Student: The target is an iron chaperone from Terrimonas ferruginea: MAFTSIDAYIASCAAEHKEGLEQMRQIIRKAAPGAEEVISYAMPTFRLNDRNLIHFAANKNHIGLYPGPGVIEEFAAETTAYNGSKGSIHFPYDKALPKTLITRMVKAGIRRNEERAAKRAKK

The starting binder is a nanobody: QVQLQESGGGLVQAGGSLRLSCAASGSTSSFYSSGWYRQAPGKEREFVAAIYDDGDTYYADSVKGRFTISRDNAKNTVYLQMNSLKPEDTAVYYCAVLLLRSFRKSYWGQGTQVTVSS

Structure prediction before any mutation:
């Protein structure tokens, strides 16, 4: 299903999952204030410097966070408790979101985003 | 619109110190983040240090313990104190900022050269 906004995406989710999804959105919003919110790859997405910064998604049993491969590597030791796949970190719906950890990952994503933006500005 | 001007670069012997400044003008909003990036000849631009509006600081591993980023909000100026400089710190250093009210793109300075001789 292709959604046109994060609001529409969250509205389509199971009622018991909406609070956690909105909390994830707000943590990212606070960590990247004013970042553009879009749907990309069929997922809630925040953008900076004309690139995707971070995604999240509603999965059956968890919220998936997709901060980019460099951020995954940087935080590997700190995220071992949060099962995941190659590109994602999984946050169960029934546990409080770790606001400080997620904020640190968003900030790391911003720094990596800025490194890539500098390459393009050079041209 | 924000204009950024770096200063404080130059030639210094290994083991020496320099203090870079990045002065912002034209800004009407607070900075969300301010940071320093560097680019050595033949290399890609890399992250050096950042300071955020909540006071958090982050450093590249290669500069931890030697460099300190700080901010003077009254002067709209960000500083990079660089101690124990090494030849591998030789690069053009660029200041970058993100504004709280305009988070769509970063603003960049023109860069200041730092050369560390052995």
């Amino acid at each position: 299903m292709a959604f046109t906004s994060i609001d529409a995406y969250i509205a389509s989710c199971a009622a018991e999952h909406k609070e956690g999804l909105e909390q994830m959105r707000q943590i990212i919003r606070k960590a990247a204030p004013g970042a553009e919110e879009v749907i990309s790859y069929a997922m809630p997405t925040f953008r900076l410097n004309d690139r995707n910064l971070i995604h999240f998604a509603a999965n059956k049993n968890h919220i998936g966070l997709y901060p980019g491969p460099g951020v995954i590597e940087e935080f590997a030791a700190e995220t071992t408790a949060y099962n995941g796949s190659k590109g994602s970190i999984h946050f169960p719906y029934d546990k409080a979101l770790p606001k400080t950890l997620i904020t640190r990952m968003v900030k790391a994503g911003i720094r990596r985003n800025e490194e890539r933006a500098a390459k393009r500005a050079k041209k | 619109q924000v204009q950024l001007q770096e200063s404080g670069g130059g030639l210094v012997q290994a083991g020496g110190s320099l203090r870079l400044s990045c002065a912002a003008s034209g800004s009407t909003s607070s900075f969300y983040s301010s940071g320093w990036y560097r680019q050595a000849p033949g290399k890609e631009r890399e992250f050096v240090a950042a300071i955020y509006d909540d006071g958090d600081t982050y450093y590249a591993d290669s500069v931890k313990g030697r460099f300190t980023i700080s901010r003077d909000n009254a002067k709209n100026t960000v500083y990079l104190q660089m101690n124990s400089l090494k030849p591998e710190d030789t690069a053009v250093y660029y200041c970058a900022v993100l504004l709280l009210r305009s988070f769509r793109k970063s603003y960049w300075g023109q860069g200041t050269q730092v050369t560390v001789s052995s």

Where do they meet?

Tutor: The target offers a hydrophobic patch around Ala32, Pro33, Leu48 and Ile110, beside a charged helix bearing Lys107, Arg111, Glu114 and Glu115. Numbering runs sequentially along each chain, not by an antibody scheme. Every structure and binding outcome here is a computed prediction, not a measurement.

Student: The binder's Phe103, in CDR3, lies against target residues Ala32 through Ala35, Leu48 and Ile110. Does Phe103 to Leu tighten or loosen binding?

Tutor: It tightens predicted binding, and is carried forward. Leucine keeps target Ala32, Pro33 and Ala35, and binder Arg104 gains a hydrogen bond to the target's Gly34 backbone, though binder Tyr32 and Tyr52 lose some contacts. A smaller hydrophobic group may let the loop settle better.

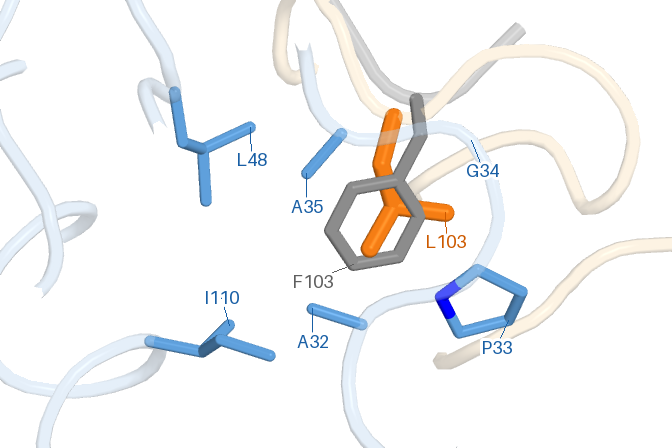
Phe103 to Leu near target Ala32, Pro33 and Leu48, with the old side chain gray, the new one orange and target residues blue. Here and below, any dashes link polar atoms that lie close in one sampled model; the description keeps to bonds found in a majority of the models.

Student: Binder Tyr58, in CDR2, touches target Lys107 and Arg111, while Ser106, in CDR3, hydrogen-bonds to target Asn49 and Glu114. Would Tyr58 to Phe with Ser106 to Ala destabilise the complex?

Tutor: No, the modelled complex is greatly stabilised, making this the best design so far. The pose shifts: Phe58 rests on target Phe75, Arg104 and Lys107, while Ala106 only grazes Glu114. Binder Asp56 gains a salt bridge to target Arg104, and binder Tyr37 moves its hydrogen bond from target Glu114 to Glu115. Shedding hydroxyls may allow a better fit, but neither substitution can be credited alone.

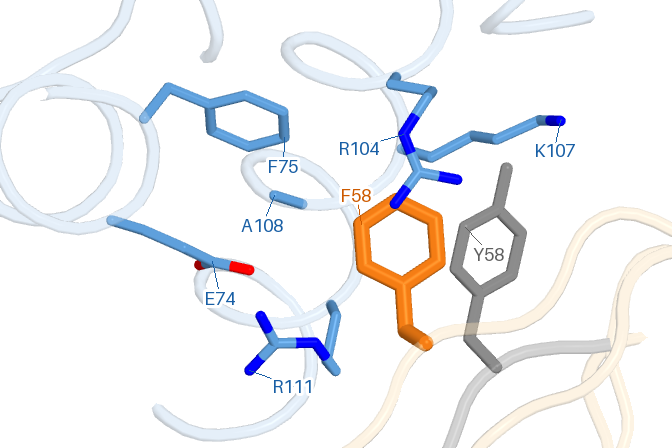
Tyr58 to Phe among target Phe75, Arg104, Lys107 and Arg111.

Student: Phe58 to Asp replaces that ring on target Phe75, Arg104 and Lys107. Stronger binder, weaker binder, or no change?

Tutor: A much weaker binder is predicted. It docks differently, with Asp58 forming salt bridges to target Arg112 and Arg116. These apparently cannot replace the ring's packing.

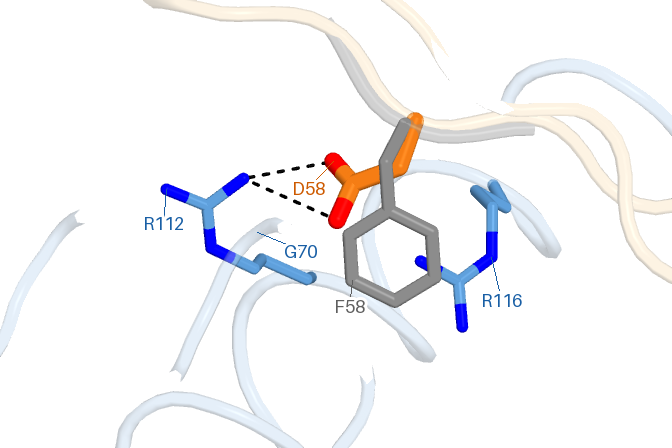
Phe58 to Asp near target Arg112 and Arg116, with the old binder laid onto the new pose.

Student: How does Phe58 to Leu, at the same spot, fare against the best design so far?

Tutor: Far worse in the prediction, so Phe58 stays. Leucine only brushes target Arg104, Lys107 and Ala108. Hydrophobicity alone seems insufficient without a broad ring to span this surface.

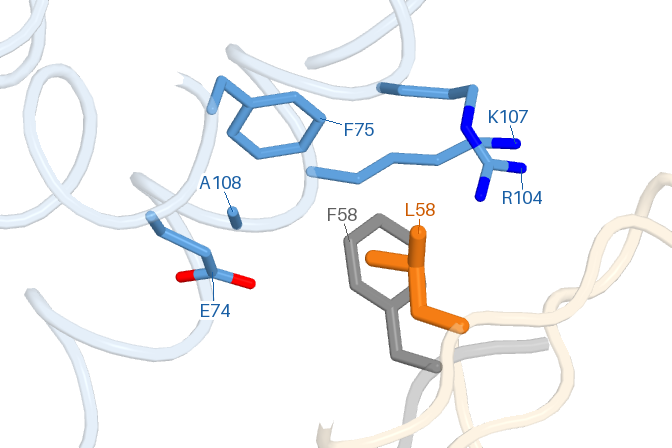
Phe58 to Leu near target Phe75, Arg104, Lys107 and Ala108.

Student: The binder's own Arg104, in CDR3, now lightly touches target Asn49 and Glu114. With Arg104 to Pro, is binding tightened or loosened?

Tutor: Greatly loosened, as modelled, and no reliable pose emerges. Such faint contacts don't explain the loss. Proline may distort the loop by restricting its backbone.

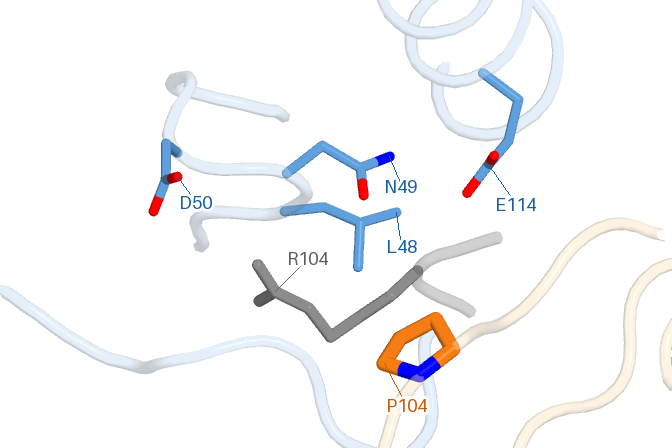
Binder Arg104 to Pro near target Asn49 and Glu114, laid onto the earlier pose.

Student: Leu100, also in CDR3, just reaches target Pro33. Would you expect Leu100 to Trp to destabilise the complex?

Tutor: Yes, severe destabilisation is predicted, with the binder's placement uncertain. Perhaps the loop cannot accommodate an indole: a light contact need not mean spare room.

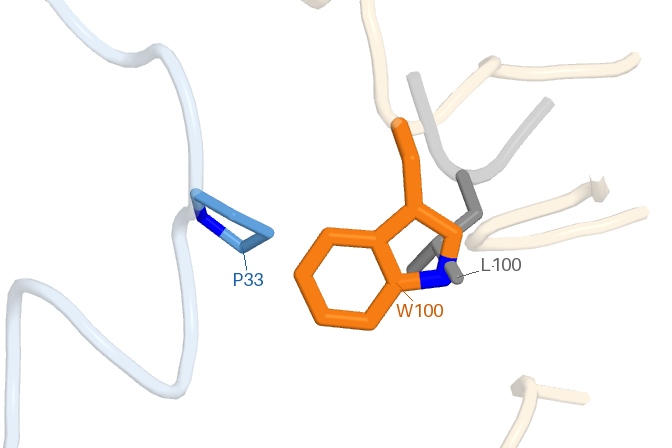
Leu100 to Trp beside target Pro33.

Student: Asp54, in CDR2, forms a salt bridge with target Lys107. Where does Asp54 to Ala belong: stronger, weaker or unchanged?

Tutor: Much weaker by computation, without a convincing docking arrangement. Alanine cannot pair with lysine's positive charge, which suggests the bridge helps anchor CDR2.

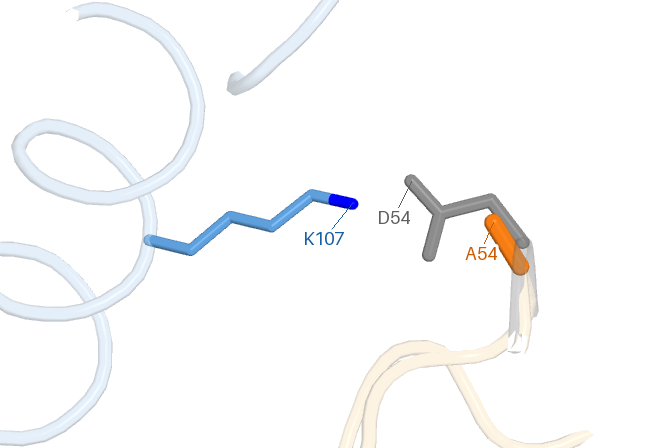
Asp54 to Ala beside target Lys107.

Student: Tyr32, in CDR1, hydrogen-bonds to the target's Ala31 backbone and touches Pro33 and Ile110. Binder Asp56 pairs with target Arg104 and Lys107. How does Tyr32 to Gly with Asp56 to Ile fare?

Tutor: This candidate is predicted to fare far worse and cannot be placed reliably. It gives up both a ring and a charge, and either loss could be responsible.

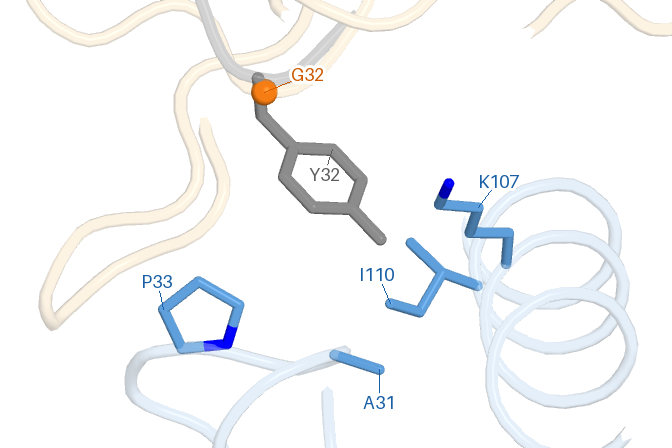
Tyr32 to Gly near target Ala31, Pro33 and Ile110, laid onto the earlier pose.

Student: Does Tyr32 to Trp alone, facing those same target residues Ala31, Pro33 and Ile110, tighten or loosen binding?

Tutor: It loosens predicted binding sharply, leaving no trustworthy contacts to inspect. Tryptophan is aromatic too, but probably cannot reproduce tyrosine's fit and hydrogen bond.

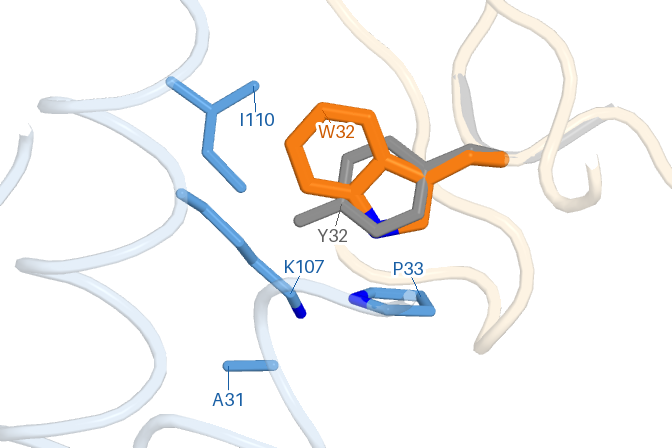
Tyr32 to Trp near target Ala31, Pro33 and Ile110, overlaid on the earlier pose.

Student: Would Asp54 to Asn, at the bridge to target Lys107, destabilise the complex?

Tutor: Yes, greatly, according to the prediction, and the pose is unresolved. Asparagine has nearly the same shape and can still hydrogen-bond, so the negative charge is probably what counts.

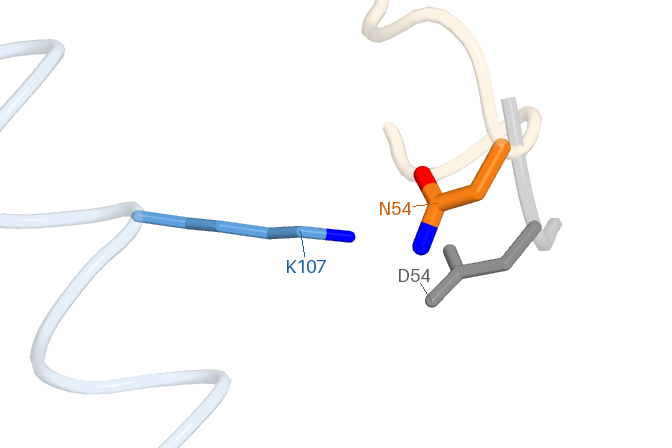
Asp54 to Asn beside target Lys107.

Student: Tyr32 to Leu changes the ring lying on target Pro33 and Ile110. Stronger, weaker or no change?

Tutor: Far weaker, as computed, with no dependable pose. Leucine is hydrophobic, but presumably suffers from lacking the flat ring and the hydroxyl that reaches target Ala31.

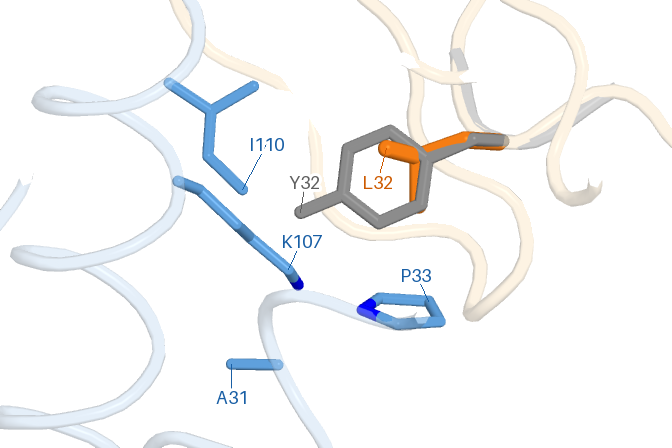
Tyr32 to Leu near target Ala31, Pro33 and Ile110, laid onto the earlier pose.

Student: Binder Leu103 now sits against target Ala32, Leu48 and Ile110, sharing Ile110 with binder Tyr32. How does Tyr32 to Ile with Leu103 to Trp compare?

Tutor: It is predicted to fare much worse, and its position is unclear. Losing tyrosine's hydrogen bond or crowding the patch could each contribute.

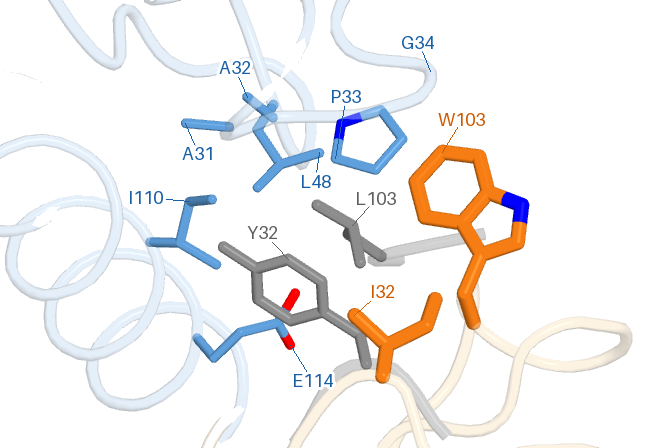
Leu103 to Trp and Tyr32 to Ile near target Pro33, Leu48 and Ile110, overlaid on the earlier pose.

Student: Ala96, at the base of CDR3, makes no lasting target contact. With Ala96 to Lys, is binding tightened or loosened?

Tutor: Tightened, in the prediction, and this becomes the best design so far. Lys96 lies against target Glu114 and forms a salt bridge with it, while binder Ala106 now packs there too. The long, positive side chain seems to reach a charge that alanine left unused.

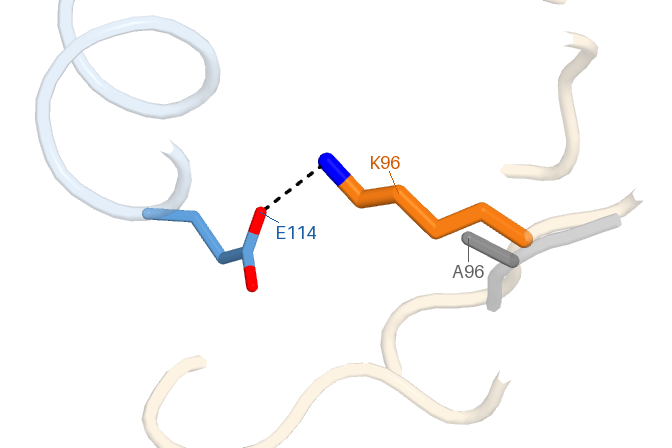
Ala96 to Lys beside target Glu114.

Student: Binder Tyr32 and Leu103 still cover the hydrophobic patch. Would Tyr32 to Val with Leu103 to Lys destabilise the complex?

Tutor: Yes, a large loss of stability is expected, and no clear pose results. Valine cannot make tyrosine's hydrogen bond, and lysine's charge may be costly on a nonpolar surface, but their effects cannot be separated.

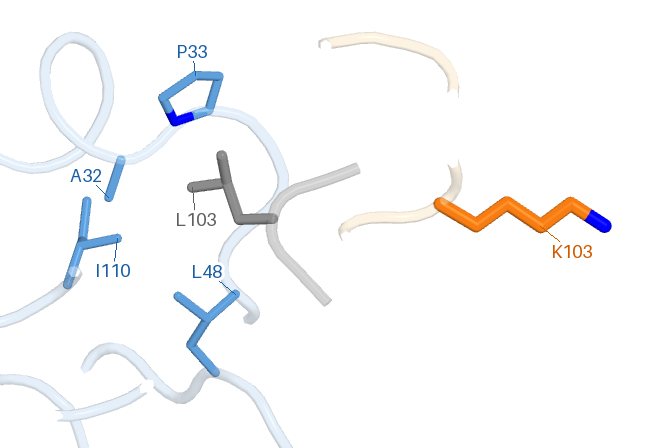
Leu103 to Lys near target Ala32, Leu48 and Ile110, laid onto the earlier pose.

Student: Binder Phe58 contacts target Phe75, Arg104 and Lys107, while binder Arg104 skims target Asn49. Is Phe58 to Glu with Arg104 to Ser stronger, weaker or unchanged?

Tutor: Much weaker, as modelled, with uncertain docking. That fits the earlier cost of removing the ring, although the serine may also contribute.

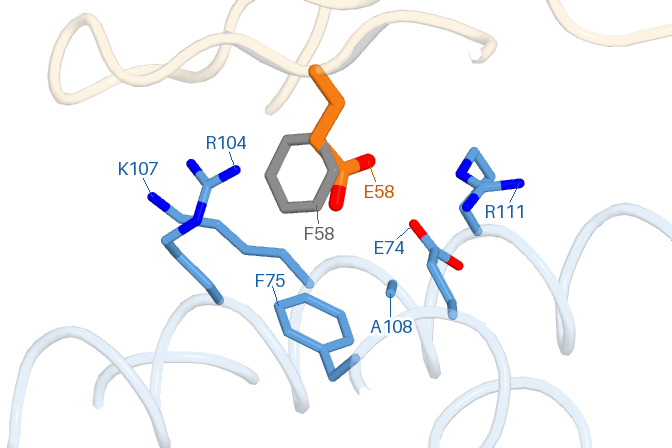
Phe58 to Glu near target Phe75, Arg104 and Lys107, overlaid on the earlier pose.

Student: How does Asp54 to Trp with Arg104 to Leu fare, replacing the binder's bridge to target Lys107 and its faint contact with Asn49?

Tutor: Far worse by prediction, with no credible placement. The lost charge at position 54 could suffice, so this says little about leucine at 104.

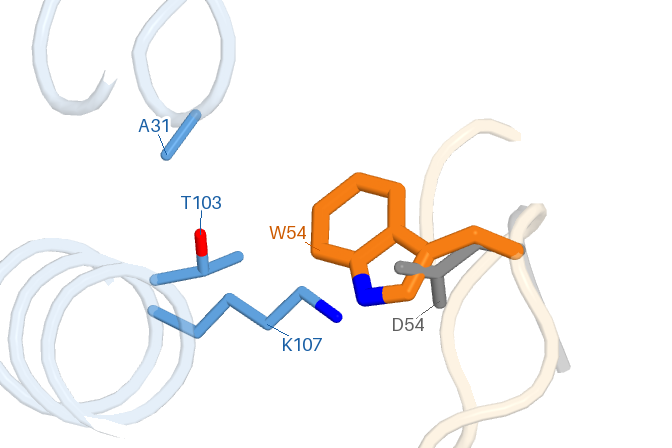
Asp54 to Trp near target Ala31, Thr103 and Lys107, laid onto the earlier pose.

Student: Leu103 to Ala shortens the side chain on target Ala32, Leu48 and Ile110. Is binding tightened or loosened?

Tutor: Predicted binding is greatly loosened, and the pose is in doubt. A methyl group is probably too small to cover the patch.

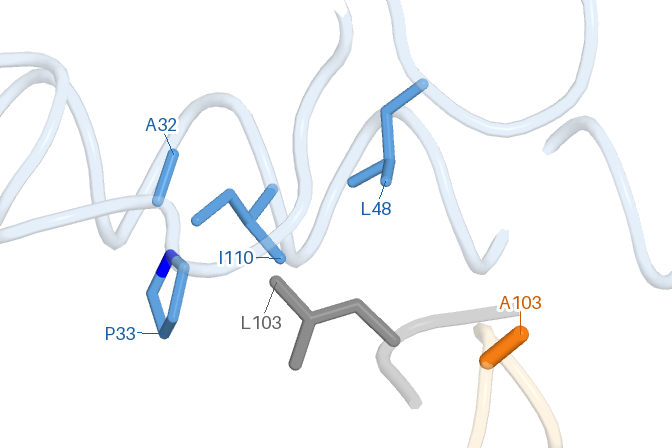
Leu103 to Ala near target Ala32, Leu48 and Ile110, overlaid on the earlier pose.

Student: Which design is best overall?

Tutor: The one combining Tyr58 to Phe, Ala96 to Lys, Phe103 to Leu and Ser106 to Ala, predicted to bind far better than the start: QVQLQESGGGLVQAGGSLRLSCAASGSTSSFYSSGWYRQAPGKEREFVAAIYDDGDTFYADSVKGRFTISRDNAKNTVYLQMNSLKPEDTAVYYCKVLLLRSLRKAYWGQGTQVTVSS

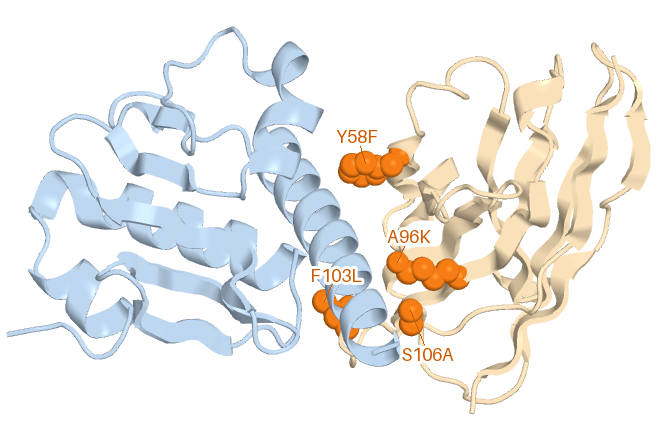
The final complex, with the target pale blue, the binder pale orange and side chains that differ from the start as orange spheres.

Student: What does this target want from a binder?

Tutor: The predictions favor closely fitted packing alongside complementary charges. On the hydrophobic patch, they favor a medium-sized leucine at binder position 103 and tyrosine at 32, which also bonds to the target's Ala31 backbone. At binder position 58 they favor an aromatic ring against target Phe75, Arg104 and Lys107, with phenylalanine doing best in company with a small Ala106.

Along the helix, they favor a negative Asp54 facing target Lys107 and a positive Lys96 facing target Glu114. Binder Asp56 adds salt bridges, though its contribution is not isolated.

They argue against neutralising the binder's Asp54, replacing Tyr32, removing the ring at 58 or shrinking Leu103 to alanine. They also disfavor tryptophan at 100 and proline at 104, even though the residues these replace hardly meet the target.